# Minibinder design against an AT-hook motif nuclear-localized protein

The target is an AT-hook motif nuclear-localized protein from Poaceae.

Target sequence: MKREGVRTRSQTKKQKASTSSQGNSLPDNPFEEEFGSLSDSGQGVWTELSKEVASNLAGTVVSIASFDDGNNKLFFACTGIITVNTPKTTSFLTSLSLVRSIDDNSKIFHDMRIEVRLPDNKIESGWLQFYDLKHNVAVINIIRYHSLQVACLDHQQQIESQSKVVAVGRCFNSGKLMATAGMLTDNPRGAYREELAISTCEITMTGVGGPLVDFNGNFVGMNFYDEKETPFLPRNTILELLSQFSKIIPWWYVLHTYL

Starting minibinder: MEKIEPPRDDILDISREELEELIEEISKKSKKYKARENKDGVLEVSFSGDDFYIRLIYDEEDKTLFLNLVDDDEEVFEEFKEILRRFER

Predicted structure:
């Protein structure tokens, strides 16, 4: 069973990138709550990442929001990852919570208005292309947007327990890119559901759907949110899901064959 | 294990007149239809019935239709695929 609505903030906090004056003294919009340090601050984890890794994150991490079509009210906002760029469309990996009912886990809202804030701060209309209820994963498409960078998810690095990692997210309204450091936990698979692993990165709801990477920029997984700790869906499970999605579309390039 | 098969889709190069004919054909088989123009000028039309949901995304500038058929009934899918073939080149 996947959980996303439960906070995982640890009482032994790492640090906040900024004062709460911007993230909020009253979280009227929990989908704009900052975490870690801002990419343009020159502080926190951004001083430890190489320029190349930081640039790749900035160019491949987006923000995605869904709105109730009837009253245009924000339903959910989270982070996304650019995974595919074809001649006709650009695709983003994100959380299915973007369009999933919290009252009925089997229900998907197909008529939500979806917007993607791209790295250059332009907003494009998106639609739900693929999803998987079991893993709470969604793929959002937009009509192709020029000059977009694609994240490399398929690498041959081994992921070791207790490795240092970075969780990355982007706020929808502000467009601000954020990251915080943590570690992979050394938990037995039997103590967790087979599908999720845990990091100590302290994120907010804005980090849902965002990448977990190591300090070399290698993709580790996609983050979810929990009050105590940060669950994530591991890279190999994501690659398997994306591979299954590609079987339906003949023009779909195998994810690892383009840049 | 739950169904993990994604919605079926297609991409067509069609004119606005052809799109309107396609909308008319699909609307004969659906119980609910909705259309909106997003602020980037992209037209979205959706159709739903008891066991299907069809999403059309149309870029009028490039005359390109993106099609997203969500169903869990092979008969519904084949029926709409037959309609779509009338508009392929």
């Amino acid at each position: 069973m996947k959980r996303e609505g439960v906070r995982t903030r640890s009482q032994t906090k790492k640090q906040k990138a900024s004062t709460s004056s911007q993230g909020n003294s009253l979280p009227d919009n929990p989908f704009e709550e900052e975490f870690g340090s801002l990419s343009d601050s020159g502080q926190g984890v951004w001083t430890e990442l190489s320029k190349e890794v930081a640039s790749n994150l900035a160019g491949t991490v987006v923000s995605i929001a869904s709105f109730d079509d009837g009253n245009n009210k924000l339903f959910f906002a989270c982070t996304g990852i650019i995974t595919v760029n074809t001649p006709k469309t650009t695709s983003f990996l994100t959380s299915l919570s973007l369009v999933r009912s919290i009252d009925d886990n089997s229900k998907i809202f197909h008529d939500m208005r979806i917007e993607v804030r791209l790295p250059d701060n332009k907003i494009e209309s998106g639609w739900l292309q693929f999803y998987d209820l079991k893993h709470n994963v969604a793929v959002i498409n937009i009509i192709r947007y020029h000059s977009l960078q694609v994240a490399c998810l398929d690498h041959q690095q081994q992921i070791e327990s207790q490795s240092k990692v970075v969780a990355v997210g982007r706020c929808f309204n502000s467009g601000k890119l954020m990251a915080t450091a943590g570690m992979l936990t050394d938990n037995p698979r039997g103590a967790y559901r087979e599908e999720l692993a845990i990091s100590t990165c302290e994120i907010t709801m804005t980090g849902v759907g965002g990448p977990l990477v190591d300090f070399n920029g290698n993709f580790v997984g996609m983050n979810f949110y929990d009050e105590k700790e940060t669950p994530f869906l591991p890279r190999n499970t994501i690659l398997e899901l994306l591979s299954q999605f590609s079987k339906i579309i003949p023009w779909w390039y195998v994810l690892h064959t383009y840049l | 294990m739950e169904k993990i098969e994604p919605p079926r889709d297609d991409i067509l190069d069609i004119s606005r007149e052809e799109l309107e004919e396609l909308i008319e054909e699909i609307s004969k088989k659906s119980k609910k239809y909705k259309a909106r123009e997003n602020k980037d000028g992209v037209l979205e039309v959706s159709f739903s019935g008891d066991d299907f949901y069809i999403r059309l995304i149309y870029d009028e500038e490039d005359k390109t239709l993106f099609l997203n058929l969500v169903d869990d009934d092979e008969e519904v899918f084949e029926e709409f695929k037959e309609i779509l073939r009338r508009f392929e080149r």

However plausible they look, all structures and binding effects described here are computed predictions, not measurements.

## The binder's sheet face

The first candidate makes the binder edits E5I and D59M, and is predicted to impair binding severely relative to the starting design. In the start, the binder's Glu5 lies in a loop with no steady partner, while its Asp59, on strand 4, rests against target Ile143. Methionine might seem a good match for an isoleucine, but the candidate has no reliable docked arrangement. The old contacts do not explain so large a loss, and the start remains the incumbent.

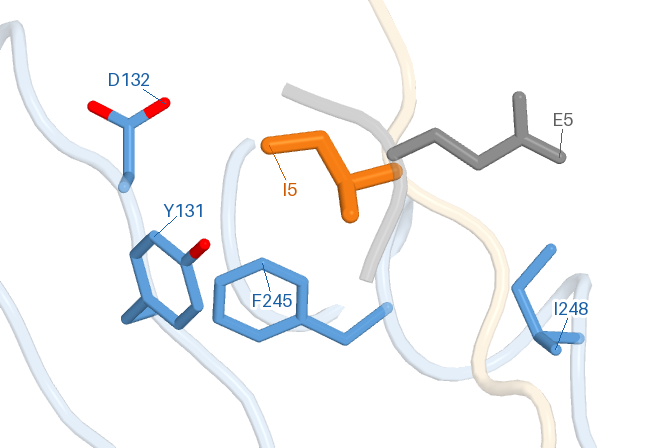
E5I, with the variant laid onto the earlier pose, near target Tyr131, Asp132, Phe245 and Ile248; the old side chain is gray, the new one orange and the target's residues blue. Only one of the repeated predictions is pictured each time, with dashes for its possible hydrogen bonds; the description keeps to bonds found in a majority of the models.

R8D with I57E is strongly disfavored by the calculation and is dropped. The binder's Arg8, on strand 1, has no lasting contact to lose, whereas its Ile57, on strand 4, lies against target Trp127. After the edits, the model cannot place the binder with confidence. A charged carboxylate is a poor substitute for a hydrocarbon against an indole ring, which makes I57E the likelier cause.

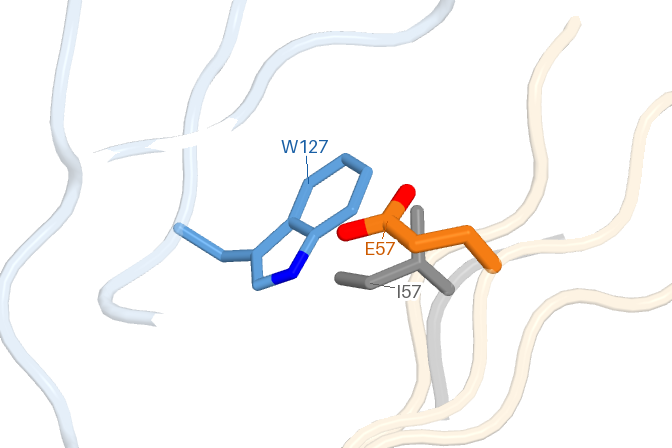
I57E beside target Trp127.

The pair E5R and R55D also underperforms badly in silico and is not kept. From strand 4, the binder's Arg55 hydrogen-bonds to the backbone of target His110 and Leu128 and leans on Trp127. Asp55 holds none of these contacts, the binder shifts, and its new Arg5 only grazes target Tyr131. Arginine can probably do both jobs because it is long and ends in hydrogen-bond donors, while aspartate is short and cannot donate to backbone carbonyls.

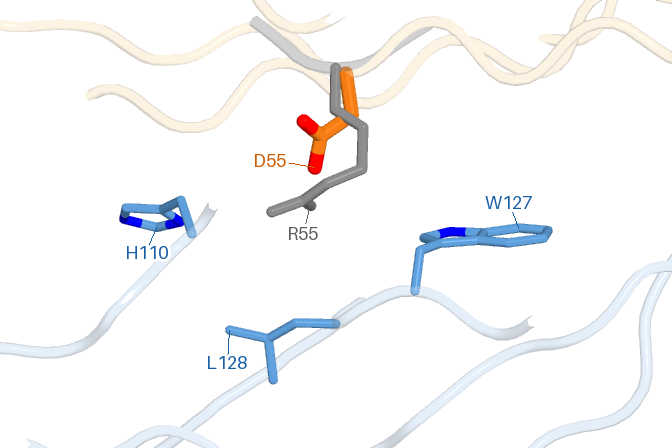
R55D with target His110, Trp127 and Leu128.

With E2R and K34A, the binder is far less likely to bind, by the model, so the incumbent stands. Its loop residue Glu2 hardly reaches target Leu133, but its Lys34, on strand 2, forms salt bridges with target Asp69 and Asp111. No dependable pose emerges for the candidate. Alanine takes a positive charge away from these acidic loop residues, a plausible cause, though the edits are not tested separately.

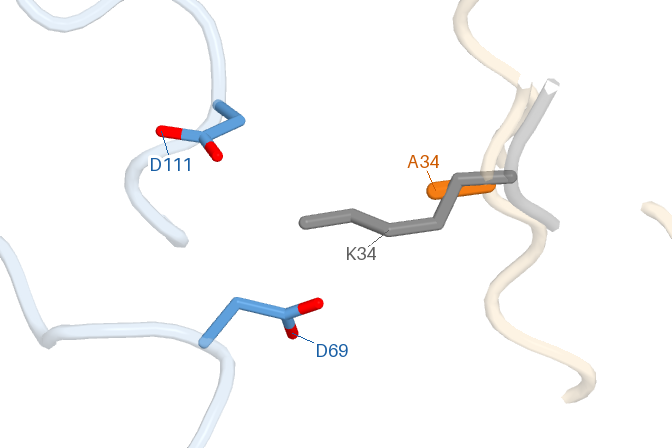
K34A, with the variant laid onto the earlier pose, near target Asp69 and Asp111.

Combining P7Y with R36N is predicted to impair binding greatly, and both edits are discarded. The binder's Pro7 is an unengaged loop residue. Its Arg36, on strand 2, forms a salt bridge with target Asp69, lies against Arg113 and hydrogen-bonds to the backbone of Asp111 and Met112. The candidate fails to dock convincingly. Asparagine lacks the charge and reach for that role, so the result says little about tyrosine at position 7.

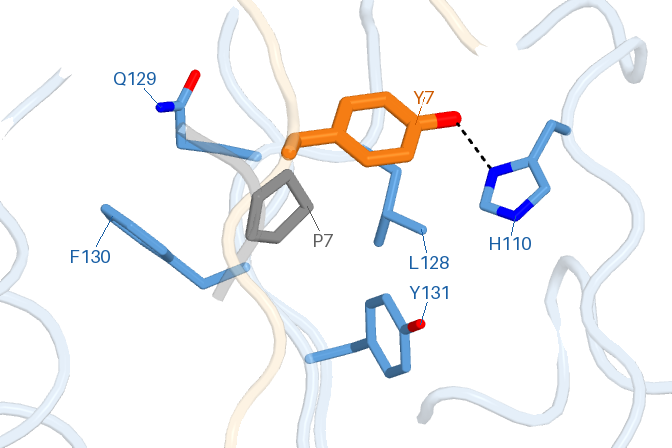
P7Y near target His110 and Leu128 through Tyr131.

## The binder's N-terminal segment

P7I together with Y53F is favored by the calculation and becomes the incumbent. Where proline had no steady partner, the binder's Ile7 settles against target Leu128, Gln129 and Tyr131. On strand 4, Phe53 gives up the tyrosine's hydrogen bond to the backbone of target His110, but stays against that residue and also meets Asp111.

The pose shifts too, bringing the binder's Lys81 onto target Trp251 and its Glu88 onto target His256. The gain may come from burying a branched hydrophobic side chain, from engaging the target's helical region, or from both. Neither edit can be credited alone.

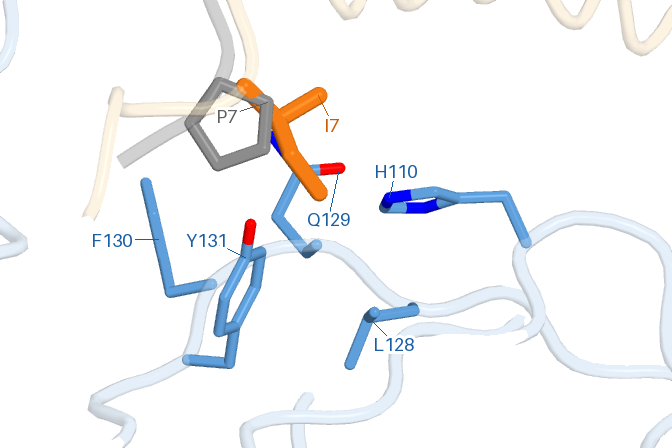
P7I with target His110 and Leu128 through Tyr131.

The candidate carrying I4D and D9V underperforms the new incumbent in silico and is set aside. The binder's Ile4, in the N-terminal loop, only brushes target Tyr131 and Asp132, while Asp4 hydrogen-bonds through its backbone to target His110. On strand 1, Val9 exchanges the aspartate's hydrogen bond with target Gln129 for contact with Trp252.

In the altered pose, the binder's Pro6 reaches target His110 and its Arg8 reaches Gln129 and Phe130, but Ile7 leaves its site altogether. The new contacts apparently do not compensate for that rearrangement.

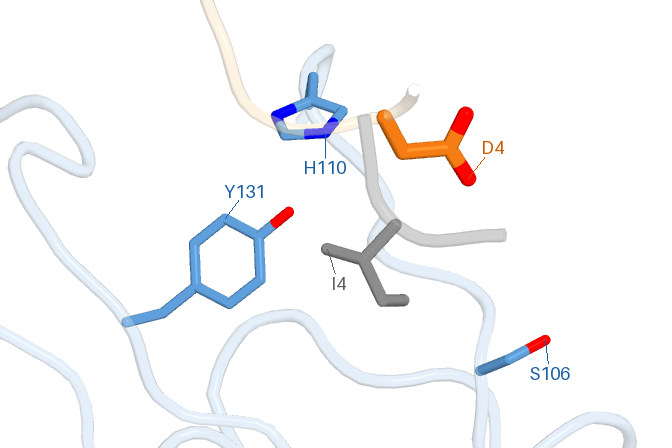
I4D, with the old binder laid onto the new pose, near target Ser106, His110 and Tyr131.

## The target's helical region and His110 loop

D10N with E88D leaves predicted binding essentially unchanged, and the incumbent is retained. On binder strand 1, Asp10 rests on target Trp252, and Asn10 touches Trp251 as well. Near the binder's C-terminus, Asp88 keeps the glutamate's hydrogen bond and packing with target His256. These conservative edits preserve the existing contacts, which fits the neutral result.

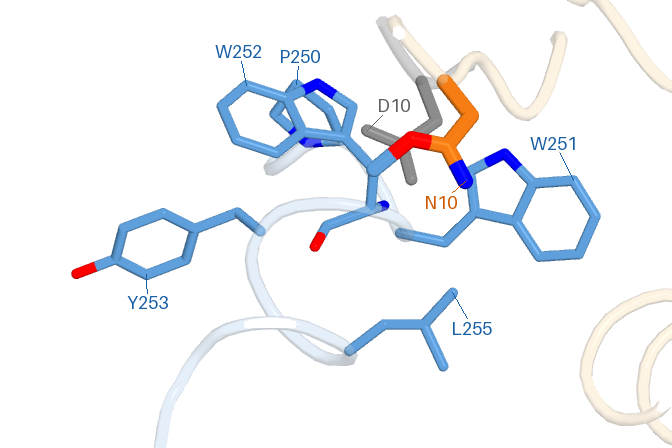
D10N beside target Pro250, Trp251, Trp252, Tyr253 and Leu255.

The model rates F53M plus L84F as less likely to bind, and neither edit is carried forward. The binder's Met53 contacts target His110 and Asp111 just as phenylalanine does. On binder helix 2, however, Leu84 lies against target Trp251, and Phe84 has no stable partner. The larger, stiffer ring may not fit where leucine does, although the flexible methionine could also carry a cost.

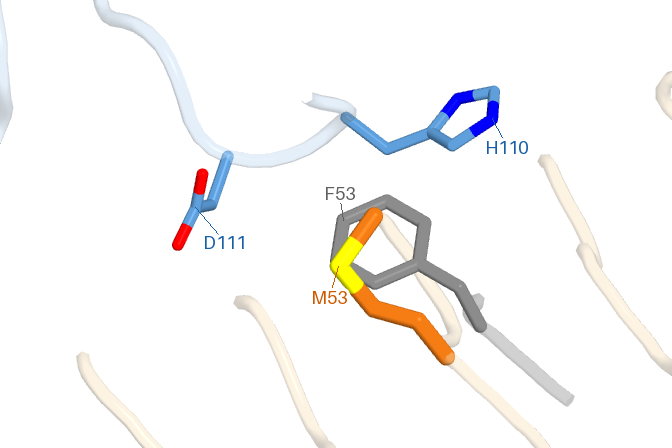
F53M with target His110 and Asp111.

R36N, this time paired with F53L, is heavily disfavored by the calculation and is rejected. Asn36 loses the binder's salt bridge to target Asp69 and its contact with Arg113. The smaller Leu53 keeps target His110 but no longer reaches Asp111. Elsewhere, the binder's Leu67 gains target Trp251 while its Glu88 stops packing against His256. Both candidates containing R36N fare very poorly with different partner edits, which suggests that the arginine matters without isolating its effect.

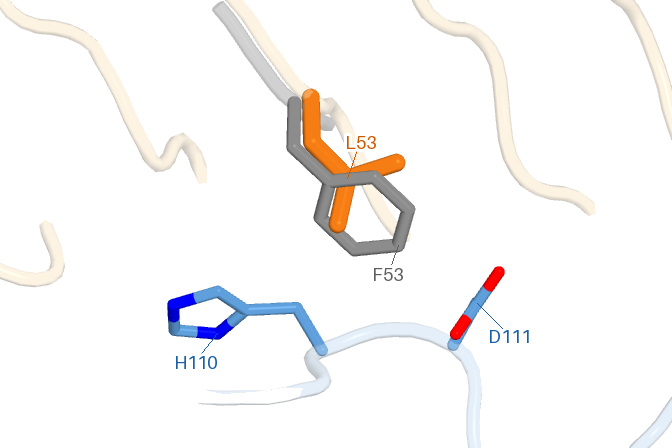
F53L with target His110 and Asp111.

The edits K3Y and E88Q are predicted to impair binding and are not adopted. In the binder's N-terminal loop, Tyr3 makes fuller contact with target Leu133 than lysine does. Gln88, though, loses the hydrogen bond to target His256 and only skims that residue and Trp252. Since aspartate keeps the bond and glutamine does not, a carboxylate may be the better partner for this histidine.

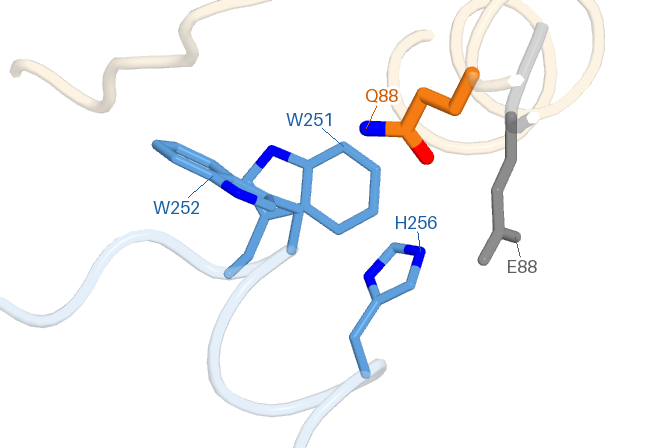
E88Q near target Trp251, Trp252 and His256.

Introducing I11L and F77N gives a candidate that underperforms in silico, leaving the incumbent in place. On binder strand 1, Ile11 contacts target Lys88, whereas Leu11 meets Trp252 instead, and the nearby Asp13 loses its salt bridge to that lysine. On helix 2, the binder's Phe77 lies against target Trp251, a contact that the small, polar Asn77 does not maintain. Losing either the charge pair or the aromatic packing could account for the decline.

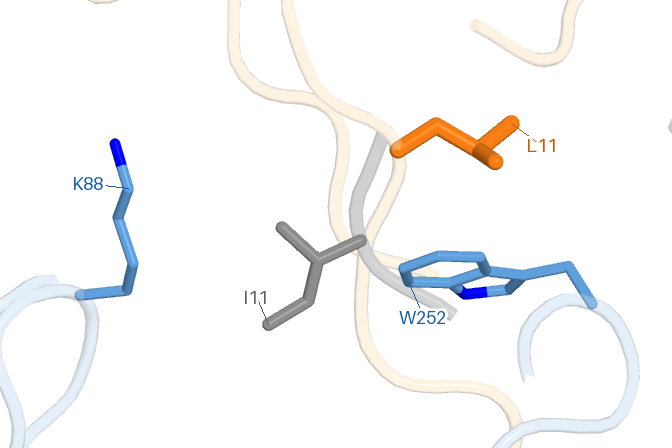
I11L with target Lys88 and Trp252.

## The sheet over target Asp111 and Trp127

K3N with S46K outperforms the incumbent in silico and replaces it. Asn3 merely gives up the binder's faint contact with target Leu133. On strand 3, Ser46 has no steady partner, but Lys46 forms salt bridges with target Asp69 and Asp111, lies along Asp111 and hydrogen-bonds to its backbone. A long, positive side chain suits this acidic patch, so S46K is the likelier source of the gain, though it is not tested alone.

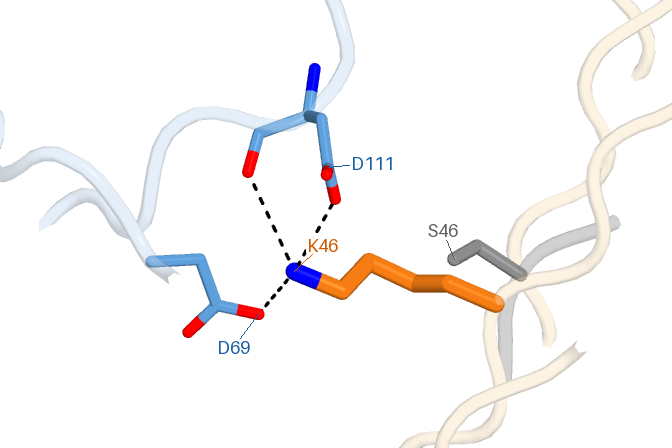
S46K with target Asp69 and Asp111.

A binder bearing R55A and F66E is much less likely to bind, by the model, and is not pursued. In the incumbent, Arg55 hydrogen-bonds to the backbone of target His110 and rests on Trp127. The binder's Phe66, on strand 5, fits among target Lys88, Thr89, Trp127 and Ile143. The candidate has no trustworthy pose. Both edits remove cover from Trp127, and any attraction between Glu66 and target Lys88 seems too little to make up for it.

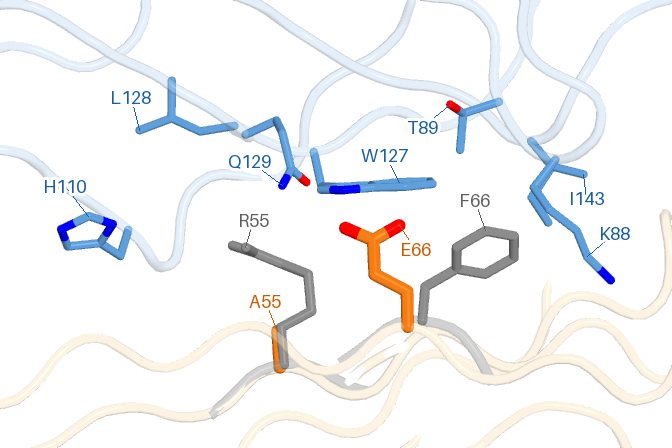
F66E and R55A, with the variant laid onto the earlier pose, near target Lys88, Thr89, His110, Trp127, Leu128, Gln129 and Ile143.

## Around target Trp251 and Trp252

D9P and I11E, both on binder strand 1, are together predicted to improve binding, and this candidate becomes the incumbent. Pro9 gives up the aspartate's hydrogen bond to target Gln129, but packs against Ile248 and hydrogen-bonds through its backbone to Trp251. Ile11 by now only grazes target Lys88, while Glu11 forms a salt bridge with it and a backbone hydrogen bond to Trp252.

Other binder residues gain hydrogen bonds too: Arg8 to target Trp251, Asp10 to Trp252, and Asn68 to the backbone of Leu128. Proline may hold the strand in a shape that fits the tryptophans while glutamate secures it by charge. The earlier Val9 and Leu11 each touch Trp252 in disfavored candidates, so hydrophobic contact there does not appear sufficient.

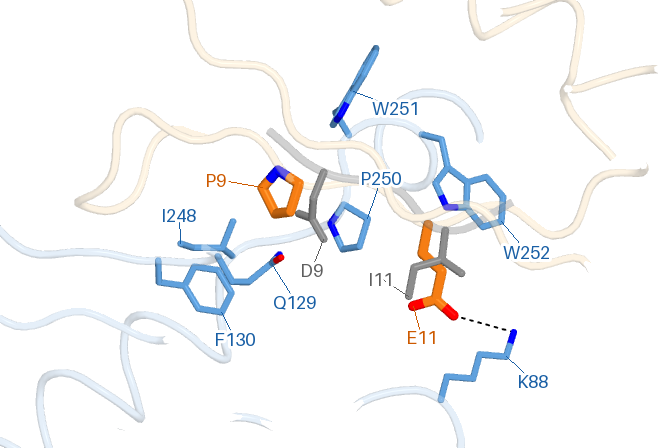
D9P and I11E with target Lys88, Gln129, Ile248, Pro250, Trp251 and Trp252.

The calculation disfavors V70A with K81E, and the incumbent is kept. On binder strand 5, Ala70 still touches target His110, though with less side chain than valine. On helix 2, Lys81 lies against target Trp251 and Leu255, but Glu81 retains only Leu255. The binder's Glu11 also loses its backbone hydrogen bond to Trp252. Lysine's long, positively charged side chain probably suits the indole better than glutamate does, although the smaller Ala70 may contribute to the loss.

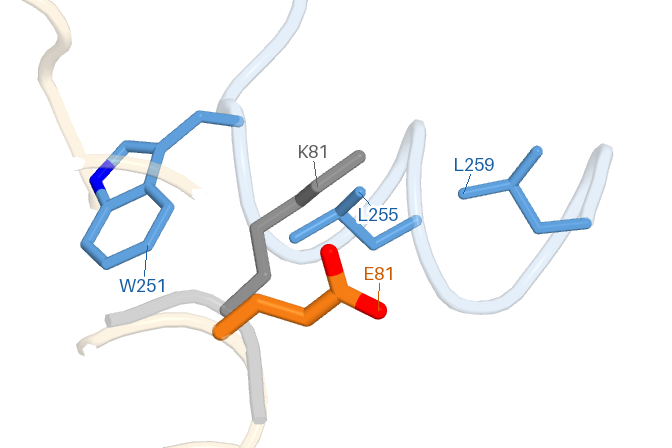
K81E near target Trp251, Leu255 and Leu259.

## What the target wants from a binder

The best design carries K3N, P7I, D9P, I11E, S46K and Y53F. It has a confidently modelled interface and far outperforms the start in silico.

Final sequence: MENIEPIRPDELDISREELEELIEEISKKSKKYKARENKDGVLEVKFSGDDFFIRLIYDEEDKTLFLNLVDDDEEVFEEFKEILRRFER

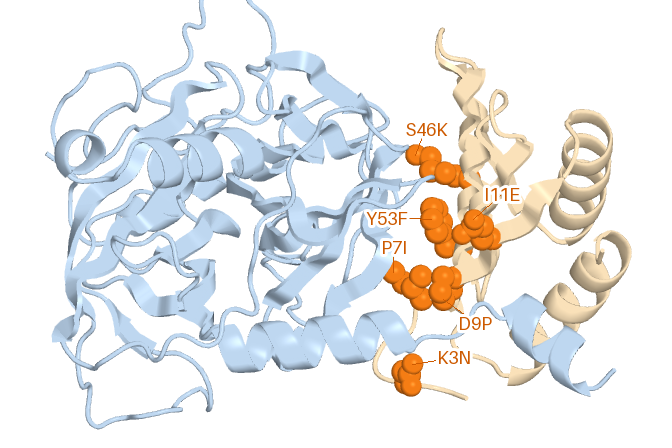
The whole final complex, with the target pale blue, the binder pale orange and the side chains that differ from the start as orange spheres.

The predictions favor long, positive side chains at binder positions 34, 36 and 46, facing the target's acidic Asp69 and Asp111. Around target Trp127 and Ile143, they favor hydrophobic cover from the binder's Ile57 and Phe66, with Arg55 both resting on the tryptophan and reaching the His110 backbone. The binder's Phe53 and Val70 pack against His110, and its Ile7 fits beside target Leu128, Gln129 and Tyr131.

Target Trp251 and Trp252 are best served, in the model, by hydrogen bonds from binder residues 8 to 11, with proline at position 9, and by packing from Phe77, Lys81 and Leu84 onto Trp251. Acidic residues at binder positions 11 and 13 pair with target Lys88, and either glutamate or aspartate at binder position 88 suits His256.

Because every candidate changes two residues, the cautions are inferences. The predictions argue against shortening the basic side chains, putting carboxylates in place of the residues that cover Trp127 or Trp251, and accepting new peripheral contacts at the expense of Ile7 or the established salt bridges.